# Substitutions in a minibinder against a Fusobacterium nucleatum toxin-domain protein

The target is the polymorphic toxin type 50 domain-containing protein of Fusobacterium nucleatum.

Target sequence: GINNTTQVTSQNPNASINKTQSGKVPLNVGKQGKHVVGHPNYIAGRSEVTDMQTASNILNDFQGTGQKIERDGKILKEIVDTQGKYTGVFVDEKTGQRSITSRFTIHYDSKGTAHIVPANPNPK

Starting binder sequence: SLRRFYRYYRRDRGYTSREIYYMFREYYERYGLPLPSVFSSDSDLDLLDENGEFTSDDFEDLIDEFEF

All structures and binding changes described here are computational predictions rather than measurements.

## Step 1. Position 60

The binder changes from E to F at position 60, in its fourth helix. In this variant, predicted recognition of the target is poorer than in the starting design, which remains the parent. Neither design is placed reliably on the target, so contacts cannot explain the difference.

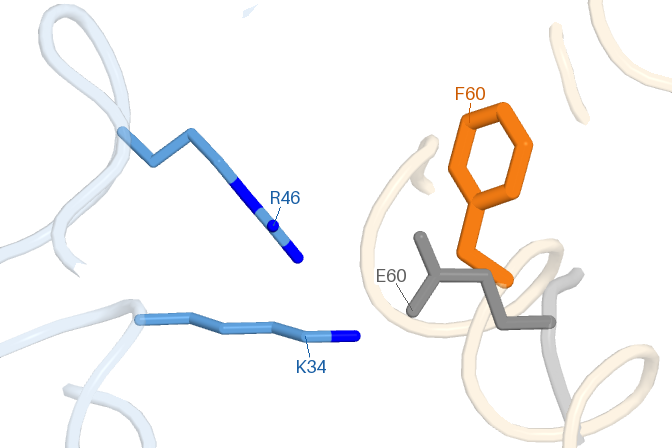
E to F at position 60, with the old side chain gray, the new one orange, and target K34 and R46 blue. The close-ups each come from a single predicted structure, whose polar contacts are dashed; the description keeps to bonds found in a majority of the models.

## Step 2. Position 49

A loop residue with no reliably assigned contacts changes from D to R at position 49. For this substitution, predicted binding is higher, and the variant becomes the parent. R49 has no stable target partner, so the benefit may be indirect, perhaps through less repulsion within this acidic stretch of the binder.

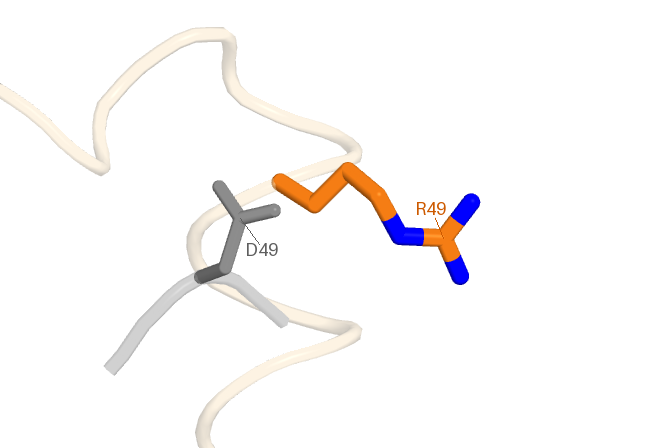
D to R at position 49, with no target residue near enough to draw.

## Step 3. Positions 47 and 60

L to Y at position 47 accompanies E to Q at position 60. In the parent, L47 rests against target Q67 and I69, while E60 forms salt bridges with target K34 and R46. Once both are made, the binder is expected to grip more loosely, and the parent stays. The variant has no dependable placement; either the added bulk or the lost charge could be responsible.

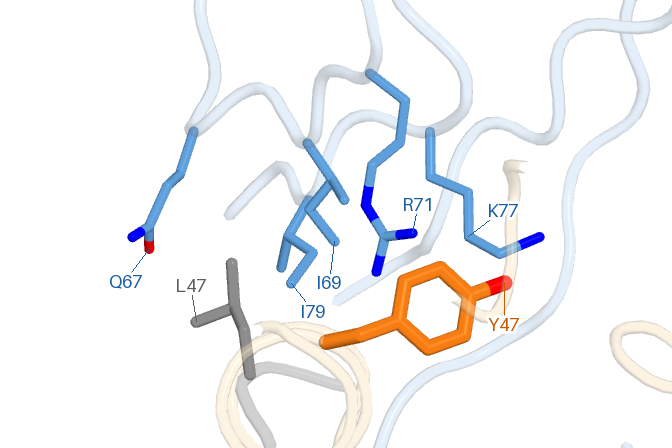
L to Y at position 47, with target Q67, I69, R71, K77 and I79.

## Step 4. Positions 40, 41 and 57

This step combines S to D at position 40, S to W at position 41 and D to W at position 57. S40 has no stable partner, and S41 hydrogen-bonds to target R71. D57 hydrogen-bonds to target H35 and H115, pairs with R46 and lies against V117.

In this variant, predicted recognition is far poorer than in the parent, which is retained. No reliable complex emerges. Replacing a small, well-connected carboxylate with an indole is a plausible cause, although that substitution is not isolated.

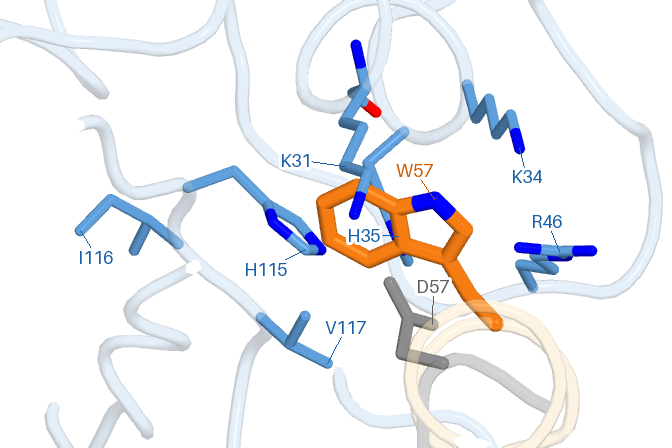
D to W at position 57, overlaid on the parent's pose, with target residues including H35, R46, H115 and V117.

## Step 5. Positions 29 and 68

E to R at position 29 and F to Q at position 68 replace residues without lasting target contacts. For this pair, modelled binding is higher, and both are carried forward. Neither new residue engages the target consistently, and binder D61 loses a salt bridge to target K77, so the contacts leave the gain unexplained.

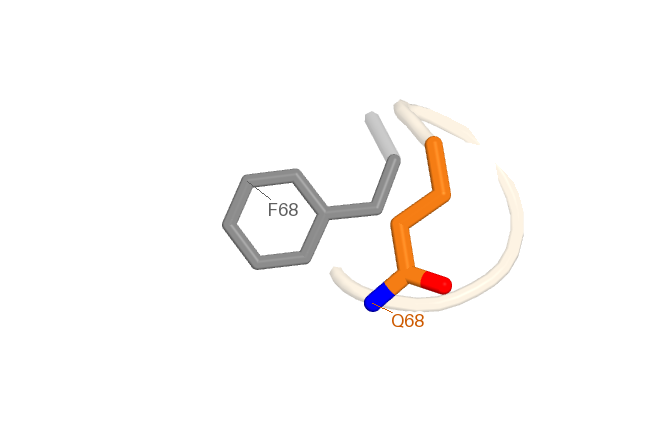
F to Q at position 68, with no target residue within drawing range.

## Step 6. Positions 53 and 64

E to H at position 53 comes with D to S at position 64. E53 hydrogen-bonds through its backbone to target K77 and also bonds to the backbone of target N120; D64 grazes target K31. With both substitutions, the binder is predicted to hold far more loosely, and neither is kept. Its placement becomes uncertain, possibly because two acids are removed near basic target residues.

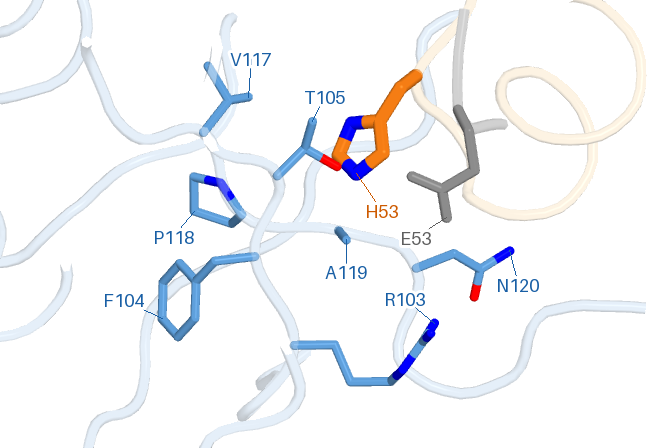
E to H at position 53, with target residues including R103, T105 and N120.

## Step 7. Positions 44, 53 and 65

The substitutions are D to N at position 44, E to D at position 53 and E to K at position 65. D44 lies against target I69, E53 bonds to target K77 and N120, and E65 forms a salt bridge with target R71.

In this variant, predicted recognition improves, making it the new parent. D53 preserves both hydrogen bonds, while N44 brushes target R71 and K65 brings a like charge near it. Binder S43 gains contacts with target R71 and D72, as does binder D46 with target I69. These gains may outweigh the repulsion, but no single substitution can be credited.

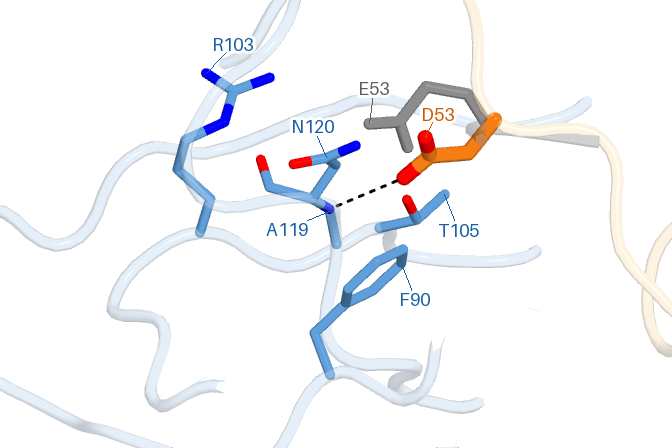
E to D at position 53, with target F90, R103, T105, A119 and N120.

## Step 8. Position 10

R to N at position 10 replaces a first-helix residue that holds target E93 through a salt bridge, packing and a hydrogen bond to its backbone. For this substitution, computed binding is much lower, and the parent stands. N10 makes no lasting contact, and binder T16 and S17 also lose contacts with target E93. Despite gains at binder S56 and D57, the short, neutral amide seems unable to secure this patch.

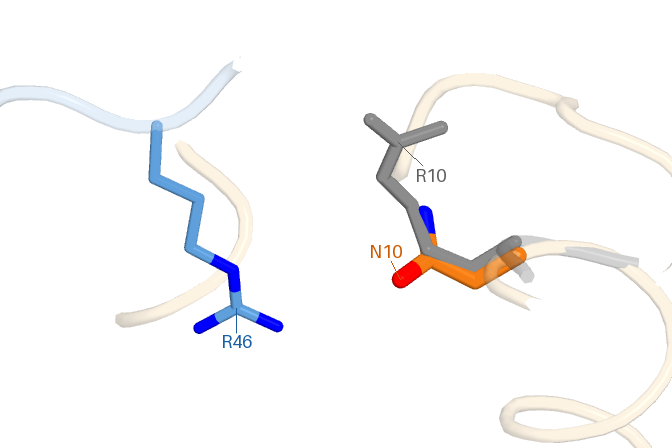
R to N at position 10, with the parent overlaid on the new pose and target R46 drawn.

## Step 9. Positions 42 and 48

D to E at position 42 and L to V at position 48 alter third-helix residues lacking stable target partners. Once they are made, the binder is expected to grip about as tightly as the parent, which is kept. Both positions remain unengaged. New bonds from binder S43 and E50 to target R71 may offset contacts lost at target I69 and E70.

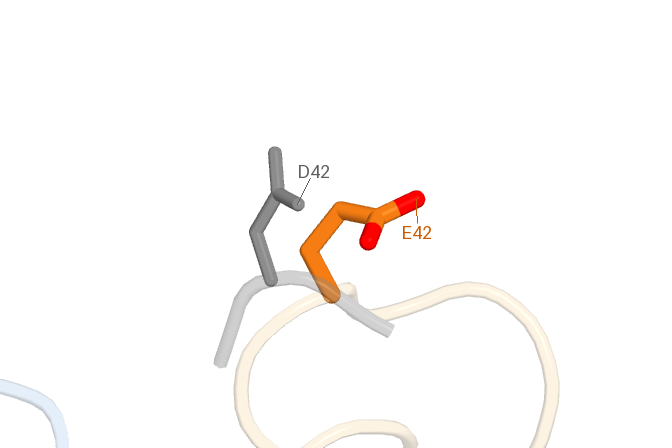
D to E at position 42, with no target residue close enough to show.

## Step 10. Position 5

F to E at position 5 replaces a ring that makes no persistent target contact. In this variant, predicted recognition roughly equals that of the parent, and F5 stays. Binder D46 loses its bond to the backbone of target E70, but E5 itself remains outside the interface, which probably explains the tolerance.

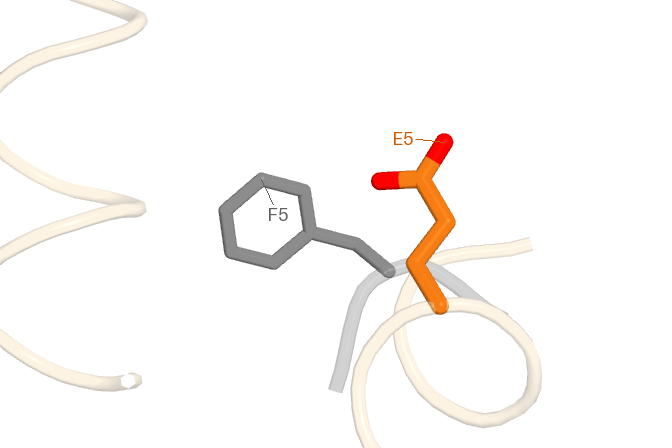
F to E at position 5, with no target residue near enough to appear.

## Step 11. Positions 46 and 56

D to N at position 46 joins S to A at position 56. D46 rests on target I69 and bonds to the backbone of target E70, while the S56 backbone bonds to target E93. For this pair, predicted binding is higher, and both enter the parent.

N46 only skims target I69 and E70, and A56 keeps the backbone bond, which needs no hydroxyl. Binder D57 gains a salt bridge to target R46. That bridge, or alanine's preference for helices, may contribute, though the two substitutions are not separated.

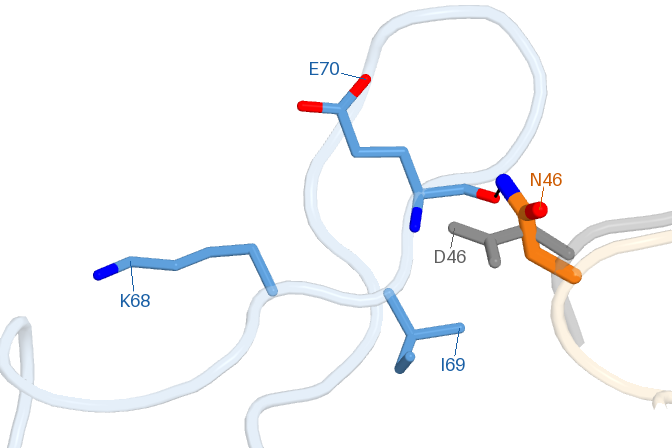
D to N at position 46, with target K68, I69 and E70.

## Step 12. Position 62

L to Y at position 62 enlarges a residue in glancing contact with target R71. After this substitution, the modelled grip is far looser, so L62 is retained. Y62 finds no stable partner and the binder shifts, making new packing contacts but losing those of S43 with target R71 and D72, along with the hydrogen bond from N44 to target R71. The ring may disturb how the binder's helices fit together.

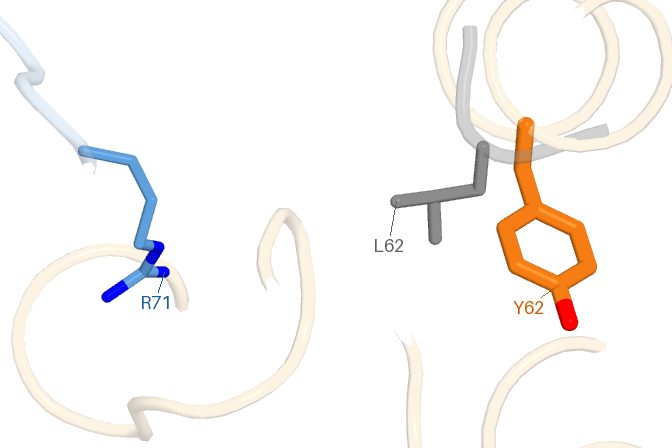
L to Y at position 62, with target R71.

## Step 13. Position 47

L to F at position 47 replaces a leucine now nestled against target L76 and K77. In this variant, predicted recognition is far poorer, and the parent is unchanged. F47 contacts target I69 and K77, while binder N51 loses its packing against target K124. Together with the earlier tyrosine variant, this suggests that a branched aliphatic chain fits better than a rigid ring.

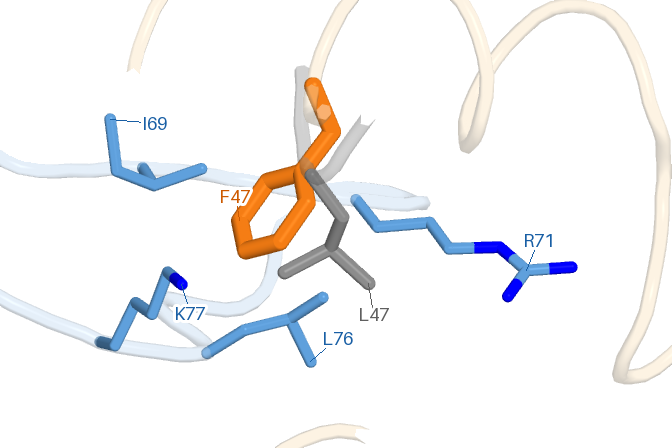
L to F at position 47, with target I69, R71, L76 and K77.

## Step 14. Position 10

R to M at position 10 replaces the arginine paired with target E93. For this substitution, predicted binding is much lower, and R10 stays. M10 still lies against target E93 but forms neither polar bond, and binder S43, N44 and L47 lose contacts. Since asparagine also fares badly, arginine's charge and hydrogen bonding appear to matter beyond packing alone.

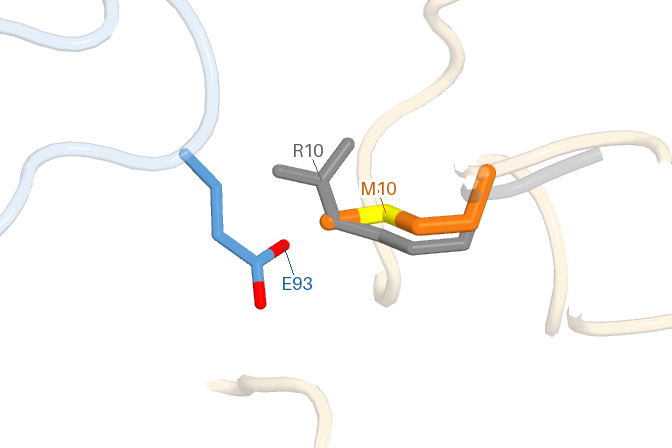
R to M at position 10, with target E93.

## Step 15. Positions 10 and 61

R to L at position 10 is combined with D to Y at position 61. R10 holds target E93, while D61 forms a salt bridge with target K31 and a hydrogen bond with target H107. Once both are replaced, the binder is expected to grip far more loosely, and the parent remains. The binder shifts, with L10 grazing target E93 and Y61 leaning on target L76. Losing charge pairs at both sites probably contributes, in unknown proportions.

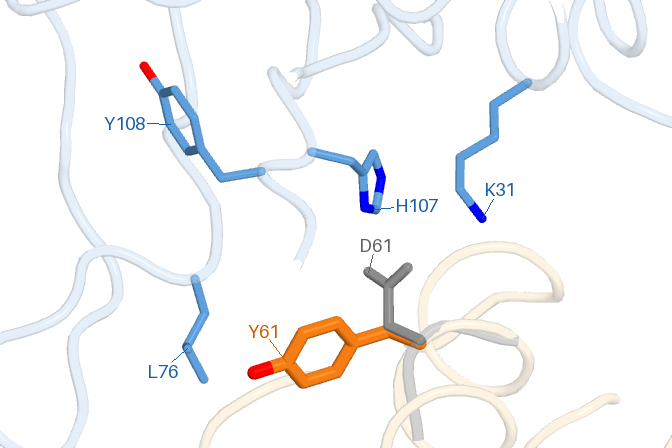
D to Y at position 61, with target K31, L76, H107 and Y108.

## Step 16. Positions 55 and 58

T to S at position 55 accompanies D to V at position 58. T55 lightly touches target E93, and D58 forms a salt bridge with target K77. In this variant, predicted recognition is far poorer, and neither substitution is kept. The binder cannot be placed reliably. The lost carboxylate seems the likelier cause, but it is not tested alone.

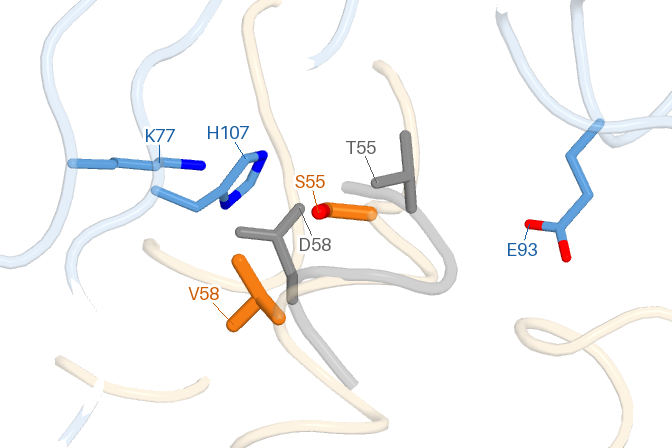
D to V at position 58 and T to S at position 55, with target K77, E93 and H107.

## The resulting design and the target's preferences

The best design is that of step 11, with predicted binding far better than at the start. It carries the substituted residues R29, N44, N46, R49, D53, A56, K65 and Q68.

Final binder sequence: SLRRFYRYYRRDRGYTSREIYYMFREYYRRYGLPLPSVFSSDSNLNLLRENGDFTADDFEDLIDKFEQ

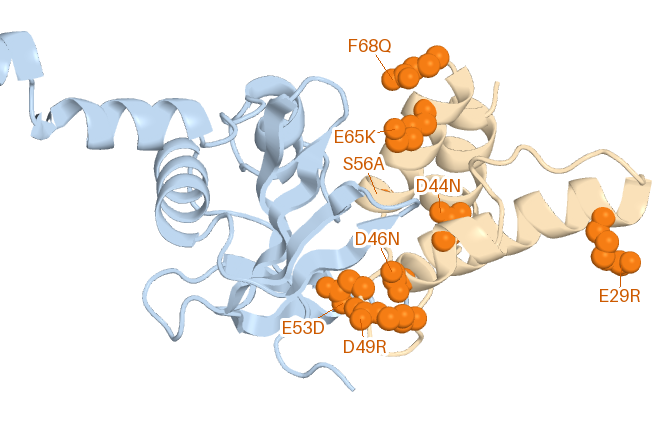
The final complex, with the target pale blue, the binder pale orange and side chains that differ from the start as orange spheres.

The predictions favor an acidic face on the binder's fourth helix: D57, D58, E60, D61 and D64 meet a target surface formed by K31, K34, H35, R46, K77, H107 and H115. Target E93 calls for the opposite charge, supplied by binder R10 with support from T16 and S17. Leucine at binder position 47 suits target L76 and K77, the small polar S43 and N44 engage target R71 and D72, and either acid at position 53 preserves the bonds to target K77 and N120.

Every retained step makes the binder less negative while sparing those fourth-helix acids. The predictions argue against neutral residues at position 10 and aromatic rings at positions 47 and 62. They also disfavor removing the interface carboxylates, although that evidence comes mostly from combined substitutions.